# A minibinder for an SRPBCC domain-containing protein from Nocardioides

The target is an SRPBCC domain-containing protein from Nocardioides, or possibly one domain of it.

Target sequence: MDVTACIYSPDGALRLEPDEFLDAALLWWPDAVAVDVRRRIPRSRRVGVRIEAPGERPFQVRLSQDGTELVTDGDHVQQIWFAIWARSRVPYDAPGRLVLVTADASEAALLTPGMTPREVWAAWRGQSEEWQRFARGWLAGTLAG

Starting binder sequence: PTLPQQIRNLIDRIYKNLVEDGADEELVKIIAEARKKIDKVVEKYEKGEISEEEAEKKAAVILQDILSRIDVNDGEINFVDIVMMNLLLQQLLQ

Folding the sequences together gives this model.
């Protein structure tokens, strides 16, 4: 799996249990199957789904061990639907921010509740420079000591 | 904090997480080596022995080395920490 994007919250708004993640993902993607992420060390276990919809490129979504980040190897369109799904795992009015960011950190979008695919697309492209300014403040705060 | 100090703190966070999680011994060694190197760079900067610009250049080399030696897709390091390393490196190389 070559990760193309991840979703996380700098404010701690995202935390999913493995069963919660699997139930939600399997409901959202009817063609998905649960996959065991290959373990290289004994204590490391991660959960994921592989989605193989007819006529589309297969891709995966995985949950981090502590349940606070989601990653995908999906293409740009698949990332948009991944973002909409992920935002729906956080309560509509929850405080805190959820961000979608490319694996190389070149582009990002702030995710708000109820976004359409078009709104995610617009936020994705329109927030690159804004994301960089936000990211500098976030890094300085998070990594203050 | 300055960029080198942020990098020291990120590497320290990654190191502590890997040790706590019982991560692969070779990966822990890579991060431990980087941690020692960045600690020295930040110490010299804080003592005024090197400039902020020199500390930034040394910190960029340390980050590049980490990224070249780890498998970012094996899931041992939280991916958000990989994103932070890339963001910091982008800021250093501009």
């Amino acid at each position: 799996m070559d990760v193309t994007a991840c979703i996380y919250s700098p404010d701690g708004a995202l935390r999913l249990e493995p069963d919660e993640f699997l139930d939600a993902a399997l409901l959202w993607w009817p063609d998905a199957v649960a996959v065991d992420v290959r373990r290289r060390i004994p204590r490391s276990r991660r959960v994921g789904v592989r989605i193989e919809a007819p006529g589309e490129r297969p891709f995966q979504v995985r949950l981090s061990q502590d349940g606070t980040e989601l990653v995908t190897d999906g293409d740009h369109v698949q990332q948009i639907w991944f973002a909409i799904w992920a935002r729906s795992r956080v309560p509509y009015d929850a405080p805190g921010r959820l961000v979608l960011v490319t694996a190389d950190a070149s582009e990002a979008a702030l995710l708000t509740p109820g976004m359409t695919p078009r709104e995610v697309w617009a936020a994705w492209r329109g927030q690159s420079e804004e994301w960089q300014r936000f990211a500098r403040g976030w890094l300085a705060g998070t990594l203050a000591g | 904090p300055t960029l080198p100090q942020q990098i020291r703190n990120l590497i320290d966070r990654i190191y502590k997480n890997l040790v706590e999680d019982g991560a692969d011994e070779e990966l822990v060694k890579i991060i431990a080596e980087a941690r020692k190197k960045i600690d020295k760079v930040v110490e010299k900067y804080e003592k005024g022995e090197i400039s902020e610009e020199e500390a930034e250049k040394k910190a960029a080399v340390i980050l590049q080395d980490i990224l070249s030696r780890i498998d970012v897709n094996d899931g041992e390091i939280n991916f958000v920490d990989i994103v932070m390393m890339n963001l910091l490196l982008q800021q250093l190389l501009q």

All structures and changes in binding described here are computational predictions, not measurements.

## Trial 1: Q6→N + L88→K

Q6→N + L88→K seems, in the model, to diminish affinity sharply relative to the starting design, which is the first template. In that template, binder Q6 in helix 1 rests against target A140 and L143, and binder L88 in helix 4 meets target L139. The variant cannot be placed reliably on the target. Shortening one side chain and charging the other could each disturb the cover over this nonpolar stretch of target helix.

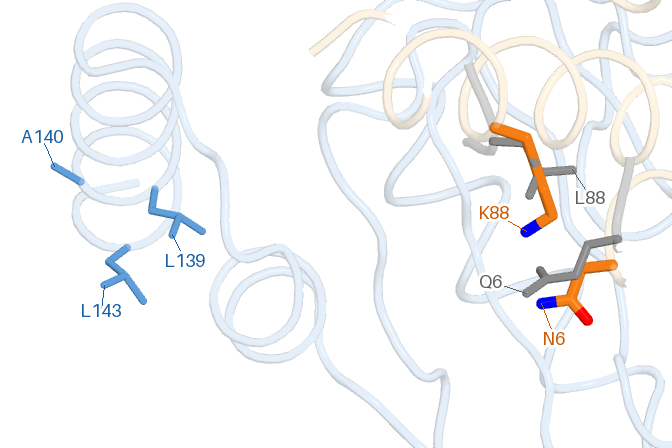
Q6→N + L88→K near target L139, A140 and L143, with old side chains in gray, new ones in orange and target residues in blue. In every panel, a dashed line is a polar contact in that particular model; the text follows the consensus of the predictions, so the two can differ.

## Trial 2: L10→V + V83→I

Predicted binding under L10→V + V83→I is impaired. Binder position 10 still meets target L143, and position 83 in helix 4 still meets target V101. Polar contacts appear elsewhere, but binder L87, Q90 and Q91 lose their contacts with target L139, D104 and R136, respectively. The changes in bulk may reseat the end of helix 4, though neither replacement is tested alone.

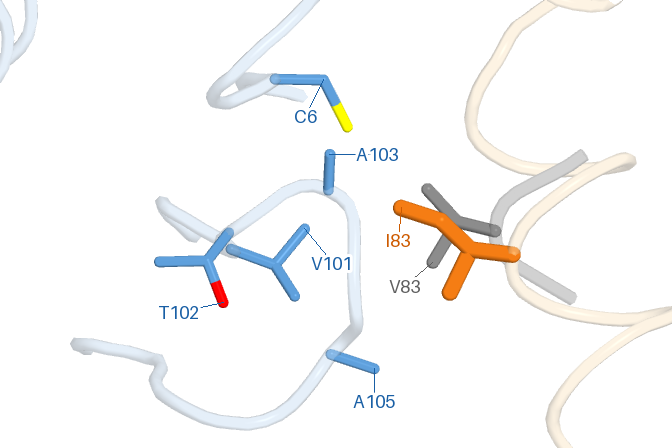
V83→I beside target C6, V101 and A103.

## Trial 3: Q6→V + N73→L

The computed verdict on Q6→V + N73→L is strongly detrimental. In the template, binder loop residue N73 hydrogen-bonds to target D2 and the backbone of target V3, bonds that a leucine side chain cannot make. Valine also has less reach than Q6 toward target A140 and L143. No dependable complex emerges, and either replacement could be responsible.

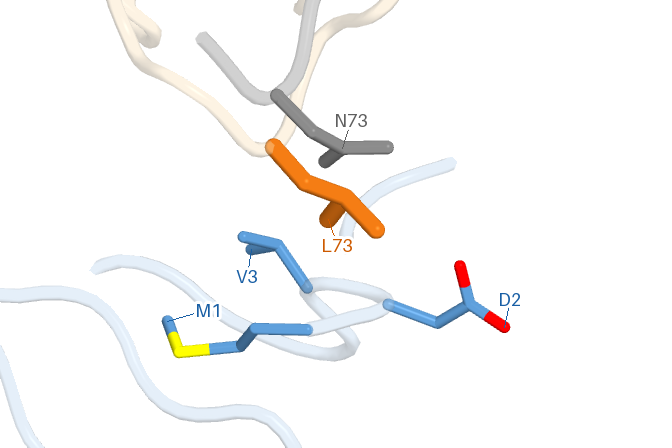
N73→L beside target M1, D2 and V3.

## Trial 4: Q6→N

With Q6→N alone, affinity is expected to decrease steeply. Asparagine keeps the amide of glutamine but is one methylene shorter, and it retains target L143 while losing A140. Binder N9 and Q91 also stop nestling against target L143 and R136, respectively. Reach appears to matter at position 6. This replacement could account for much of the outcome of trial 1, leaving the effect of L88→K unknown.

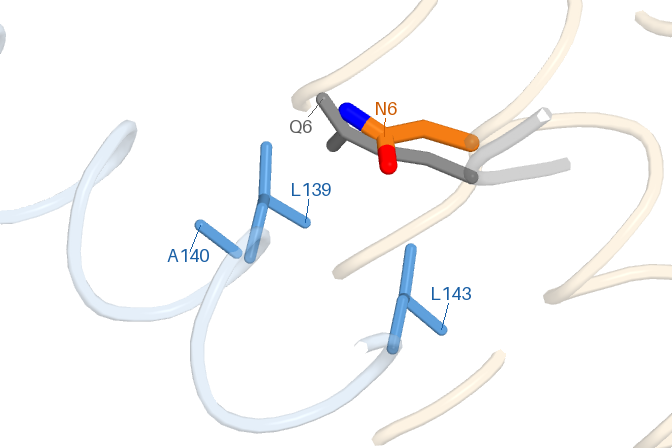
Q6→N beside target L139, A140 and L143.

## Trial 5: L87→K

The L87→K variant's predicted engagement with the target fades drastically. Binder L87 in helix 4 sits among target A105, W131, A135 and L139, a hydrophobic setting well suited to leucine. With lysine there, the model finds no convincing arrangement of the two proteins. A likely reason is the cost of stripping water from a charged group without giving it an acidic partner.

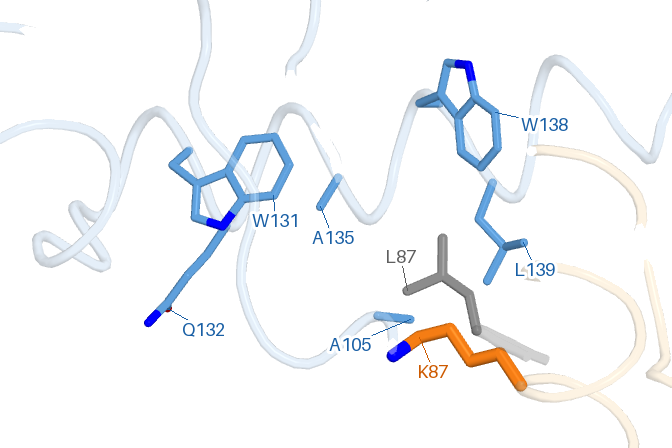
L87→K among target A105, W131, A135, W138 and L139.

## Trial 6: D24→Y + V80→L

Swapped into the template, D24→Y + V80→L severely impairs modelled binding. Binder loop residue D24 only grazes target R40, whereas tyrosine lies against it and forms a hydrogen bond. In helix 4, binder L80 keeps the contacts of valine with target Y8, W138 and E69, while binder Q90 loses its bond to the target D104 backbone. These contacts do not explain so large a drop, although the bigger leucine might crowd its site.

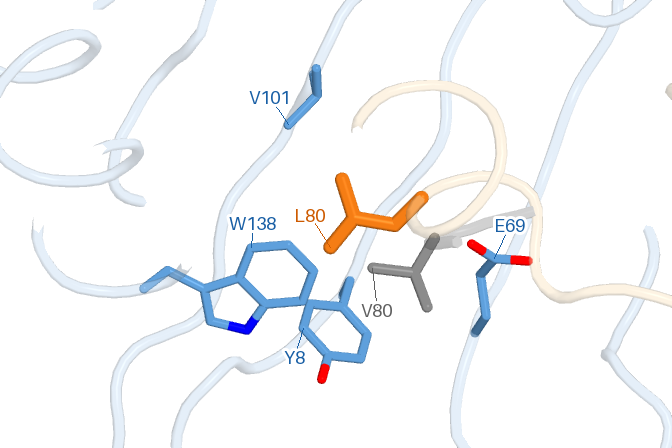
V80→L among target Y8, E69, V101 and W138.

## Trial 7: D74→P

D74→P seems to leave predicted affinity intact. Neither aspartate nor proline holds a lasting target contact at this binder loop position. The neighboring binder N73 loses its hydrogen bonds to target D2 and V3, perhaps because proline constrains the backbone. Those bonds therefore appear dispensable, or their loss is offset. The template is unchanged.

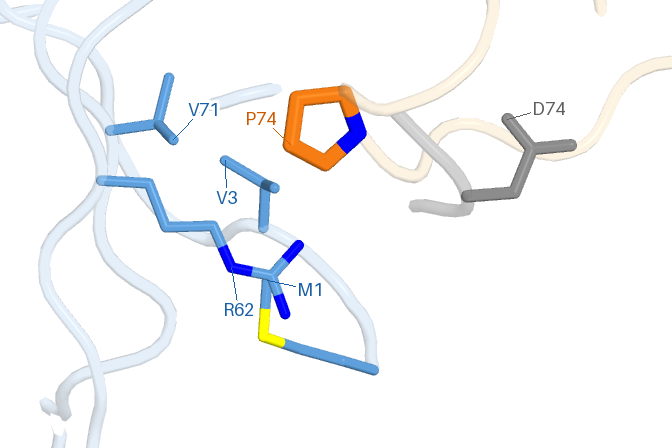
D74→P near target M1, V3, R62 and V71, with the old binder superimposed on the new pose.

## Trial 8: F79→R + Q91→D

Computed binding under F79→R + Q91→D is greatly impaired. Binder F79, at the start of helix 4, occupies a nonpolar patch formed by target V3, C6, V71 and A103, while Q91, near the other end, leans on target R136. The variant yields no trustworthy binding geometry. Aspartate might in principle pair with R136, and arginine's charge looks ill suited to the patch, but their effects cannot be separated.

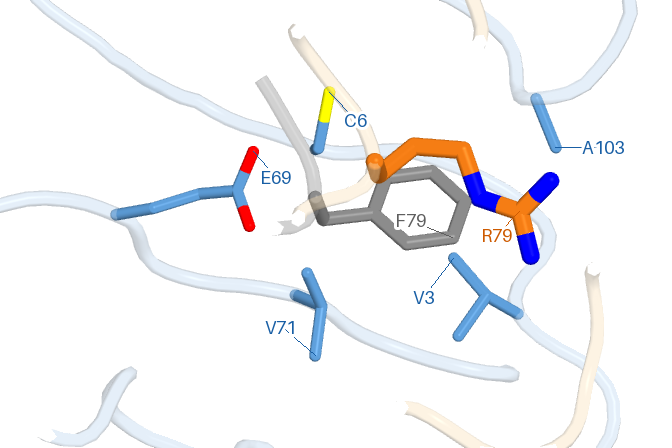
F79→R among target V3, C6, E69, V71 and A103.

## Trial 9: Q6→M + D74→S

The model judges Q6→M + D74→S beneficial. Binder M6 keeps target A140 and L143 and extends to L139, plausibly because methionine combines the reach of glutamine with a nonpolar tip. Binder S74 gains a backbone hydrogen bond to target R39. Elsewhere, binder D21 forms a salt bridge with target R43, and binder Q91 bonds to target Q132. Either replacement may contribute, and both enter the new template.

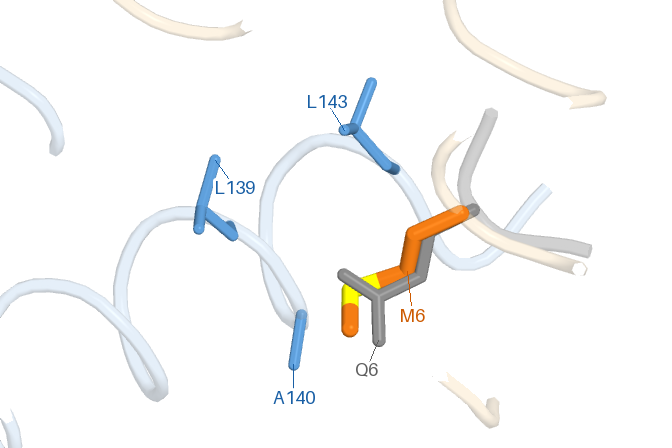
Q6→M beside target L139, A140 and L143.

## Trial 10: E20→W + L87→F

With E20→W + L87→F, affinity is predicted to decrease markedly. Binder E20 in helix 1 only brushes target R43, while binder L87 is now surrounded by target A105, W131, W138 and L139. The model cannot settle on a pose for the variant. Phenylalanine is hydrophobic, but its rigid ring may not fit where leucine does. The bulky, uncharged tryptophan near R43 could also be responsible.

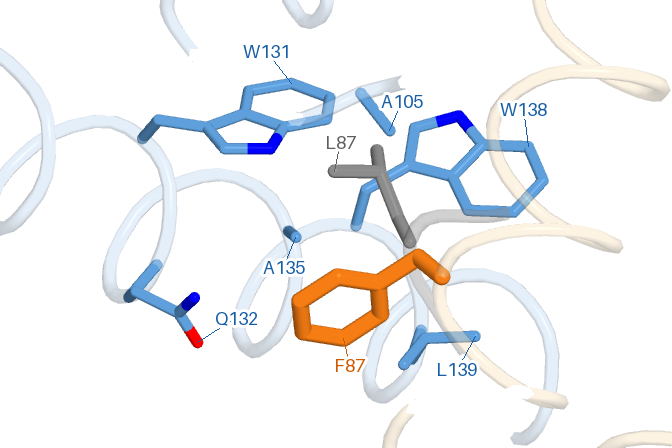
L87→F among target A105, W131, W138 and L139.

## Trial 11: S51→E

The S51→E variant's engagement with the target is expected to remain steady. This binder loop position lies away from the interface, and neither residue makes a persistent target contact. Binder V80 picks up a contact with target E69, with no evident consequence. The template keeps serine.

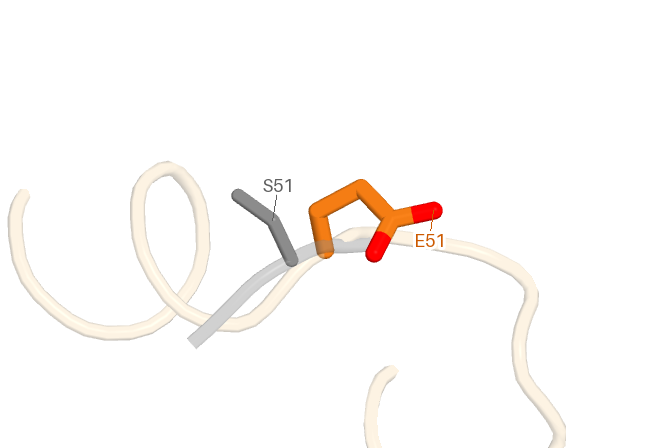
S51→E, with no target residue near enough to be shown.

## Trial 12: M6→I

Introduced into the template, M6→I greatly weakens predicted binding. Binder I6 still meets target A140 and L143 but no longer reaches L139, and a new bond from binder Q91 to the target Q132 backbone does not compensate. Hydrophobicity alone thus seems insufficient. Glutamine and methionine are long and unbranched near the backbone, whereas asparagine, valine and isoleucine are shorter and branch earlier, a distinction consistent with every trial at this position.

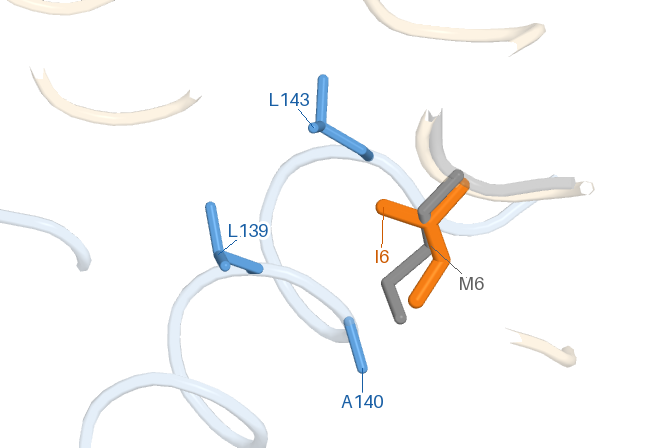
M6→I beside target L139, A140 and L143.

## Trial 13: R13→V + Q90→E

R13→V + Q90→E seems to diminish computed affinity. In helix 1, binder R13 skims target T142 and L143, and valine gives up even that. In helix 4, binder Q90 hydrogen-bonds to the backbone of target D104 and A105, whereas glutamate merely grazes A105 and Q127. Glutamate lacks the donor group of an amide and brings negative charge near D104, which offers a plausible explanation without excluding a role for R13→V.

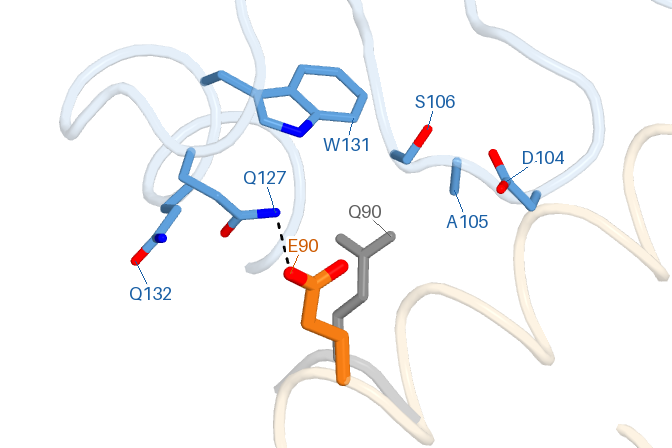
Q90→E near target D104, A105, S106 and Q127.

## Trial 14: E76→D + L88→I

Modelled binding under E76→D + L88→I is heavily impaired. Binder loop residue E76 lies against target I41, which the shorter aspartate hardly reaches. Binder I88 keeps the contact of leucine with target L139. Binder D24 gains a salt bridge to target R40, but binder M6, D21 and Q91 lose contacts with target A140, R43 and Q132, respectively. Both replacements preserve chemical class, so length or branching may be the cause.

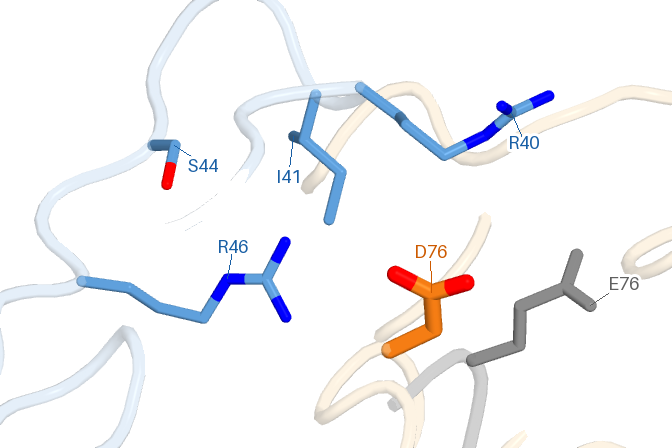
E76→D near target R40, I41, S44 and R46.

## Trial 15: N78→S

The predicted verdict on N78→S is beneficial. Binder N78, in the loop just before helix 4, makes glancing contact with target R43 and E69, and serine does so with E69 only. Binder V80 trades its backbone hydrogen bond to target E69 for a packing contact, while binder M6 and Q91 lose target A140 and Q132, respectively. The contacts offer no clear reason for the gain, though a smaller residue may let the loop settle more easily. S78 joins the template.

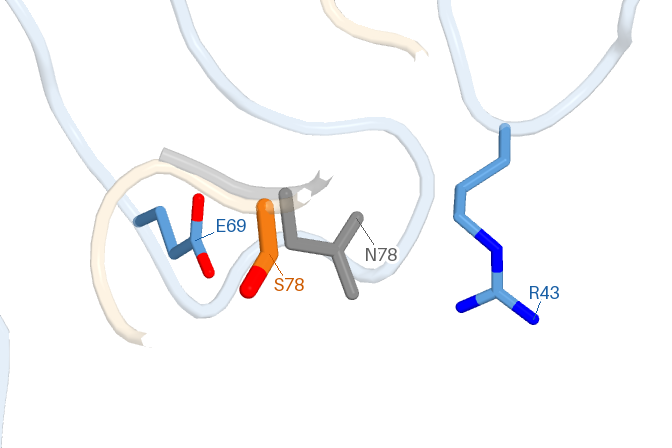
N78→S beside target R43 and E69.

## Trial 16: L87→K + Q90→R

With L87→K + Q90→R, affinity is expected to decrease sharply. Binder R90 exchanges the bonds of glutamine to target A105 and Q127 for a salt bridge and hydrogen bond to D104 and a contact with S106. Binder K87, however, only skirts the hydrophobic site around target W131 and L139 that leucine fills. Given trial 5, lysine is the likelier cause, and the new salt bridge does not rescue the variant.

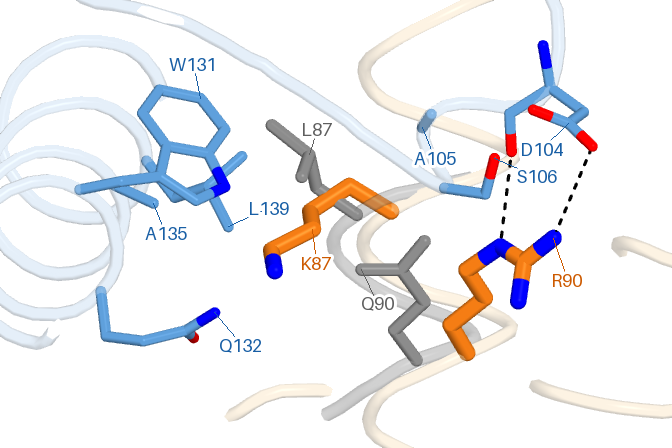
L87→K + Q90→R near target D104, A105, S106, W131 and L139.

## Trial 17: F79→V + Q91→M

The F79→V + Q91→M variant's engagement with the target is predicted to intensify. Binder V79 keeps target V3 and V71 and adds C6, while giving up a backbone hydrogen bond to E69, so this patch apparently needs no aromatic ring. Binder M91 lies along target A135, R136 and L139, where glutamine had only slight contact with R136. Binder M6 regains target A140, and binder L87 loses target L139. Better nonpolar fit at either end of helix 4 could explain the gain, and both replacements are carried forward.

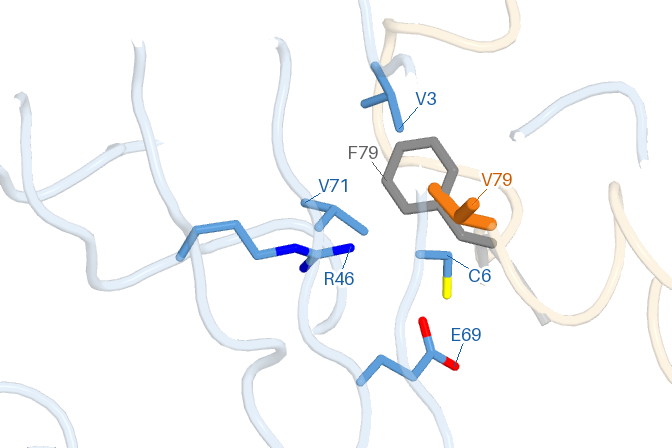
F79→V among target V3, C6, E69 and V71.

## Trial 18: S74→N

Placed in the template, S74→N does not appreciably alter predicted binding. Both binder residues hydrogen-bond to target R39 through their backbone, an interaction that needs no particular side chain. Together with trial 7, this suggests a tolerant position. Serine stays.

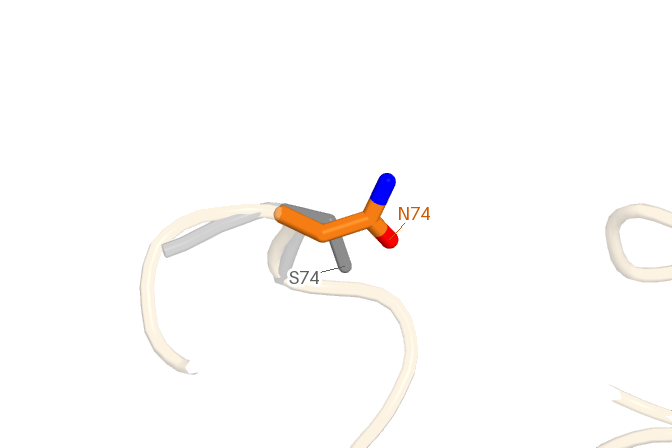
S74→N, with no target residue close enough to appear.

## Trial 19: E20→D + D24→F

E20→D + D24→F seems to leave modelled affinity intact. Binder E20 forms a salt bridge with target R43 in this template, and the shorter aspartate loses it. Binder F24 rests on target R40, which aspartate only brushes. Binder G75 gains a backbone bond to target R39, while binder N17 and D21 loosen against target R43 and binder E76 leaves target I41. Gains and losses may cancel, and neither replacement is kept.

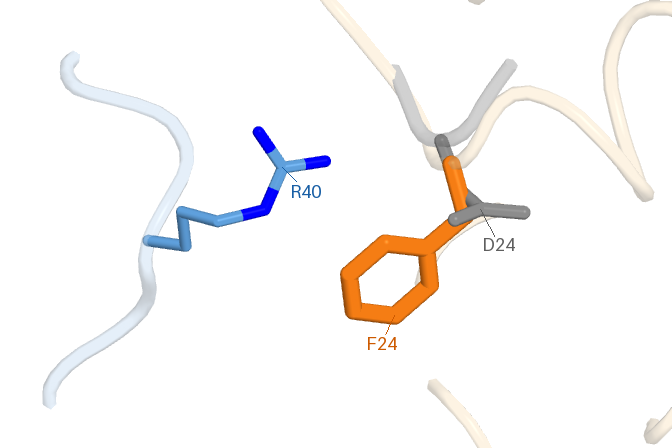
D24→F beside target R40.

## What the target wants from a binder

The best design is the template from trial 17, carrying Q6→M + D74→S + N78→S + F79→V + Q91→M. It is predicted to bind far better than the starting design, and its interface is modelled with confidence.

Final binder sequence: PTLPQMIRNLIDRIYKNLVEDGADEELVKIIAEARKKIDKVVEKYEKGEISEEEAEKKAAVILQDILSRIDVNSGEISVVDIVMMNLLLQMLLQ

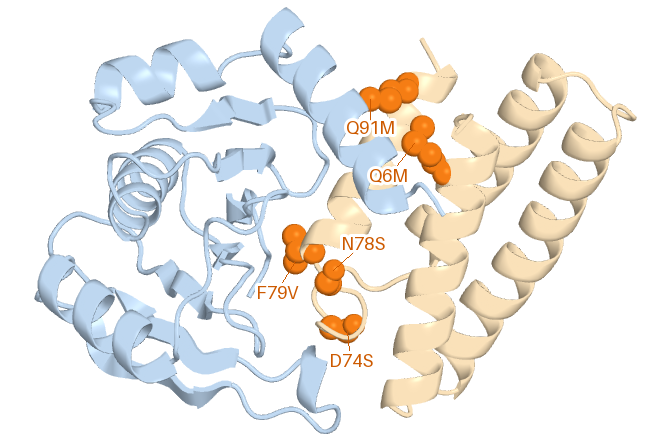
The whole final complex, with the target in pale blue, the binder in pale orange and side chains that differ from the start as orange spheres.

The predictions favor a closely fitted nonpolar face on binder helix 4. V79, V80 and V83 cover the target surface around C6, Y8, V71 and V101, while M84, L87, L88 and M91 meet the target helix running through W131, W138 and L139. Leucine is the preferred residue among those tried at position 87. From helix 1, binder L10 meets target L143, and position 6 appears to need a long, unbranched side chain such as methionine.

Around this core, the predictions favor serine at binder position 78, which hydrogen-bonds to target E69 in the final model, and are consistent with a hydrogen-bond donor at position 90. Acidic binder residues at 20 and 21 complement target R43, although the E20 salt bridge appears expendable. Binder positions 51 and 74 tolerate the replacements tried.

The clearest things to avoid are short or early-branching residues at binder position 6 and lysine at 87. Arginine at 79 and extra bulk at 80, 83 or 87 are also suspect, though each is seen only alongside another replacement.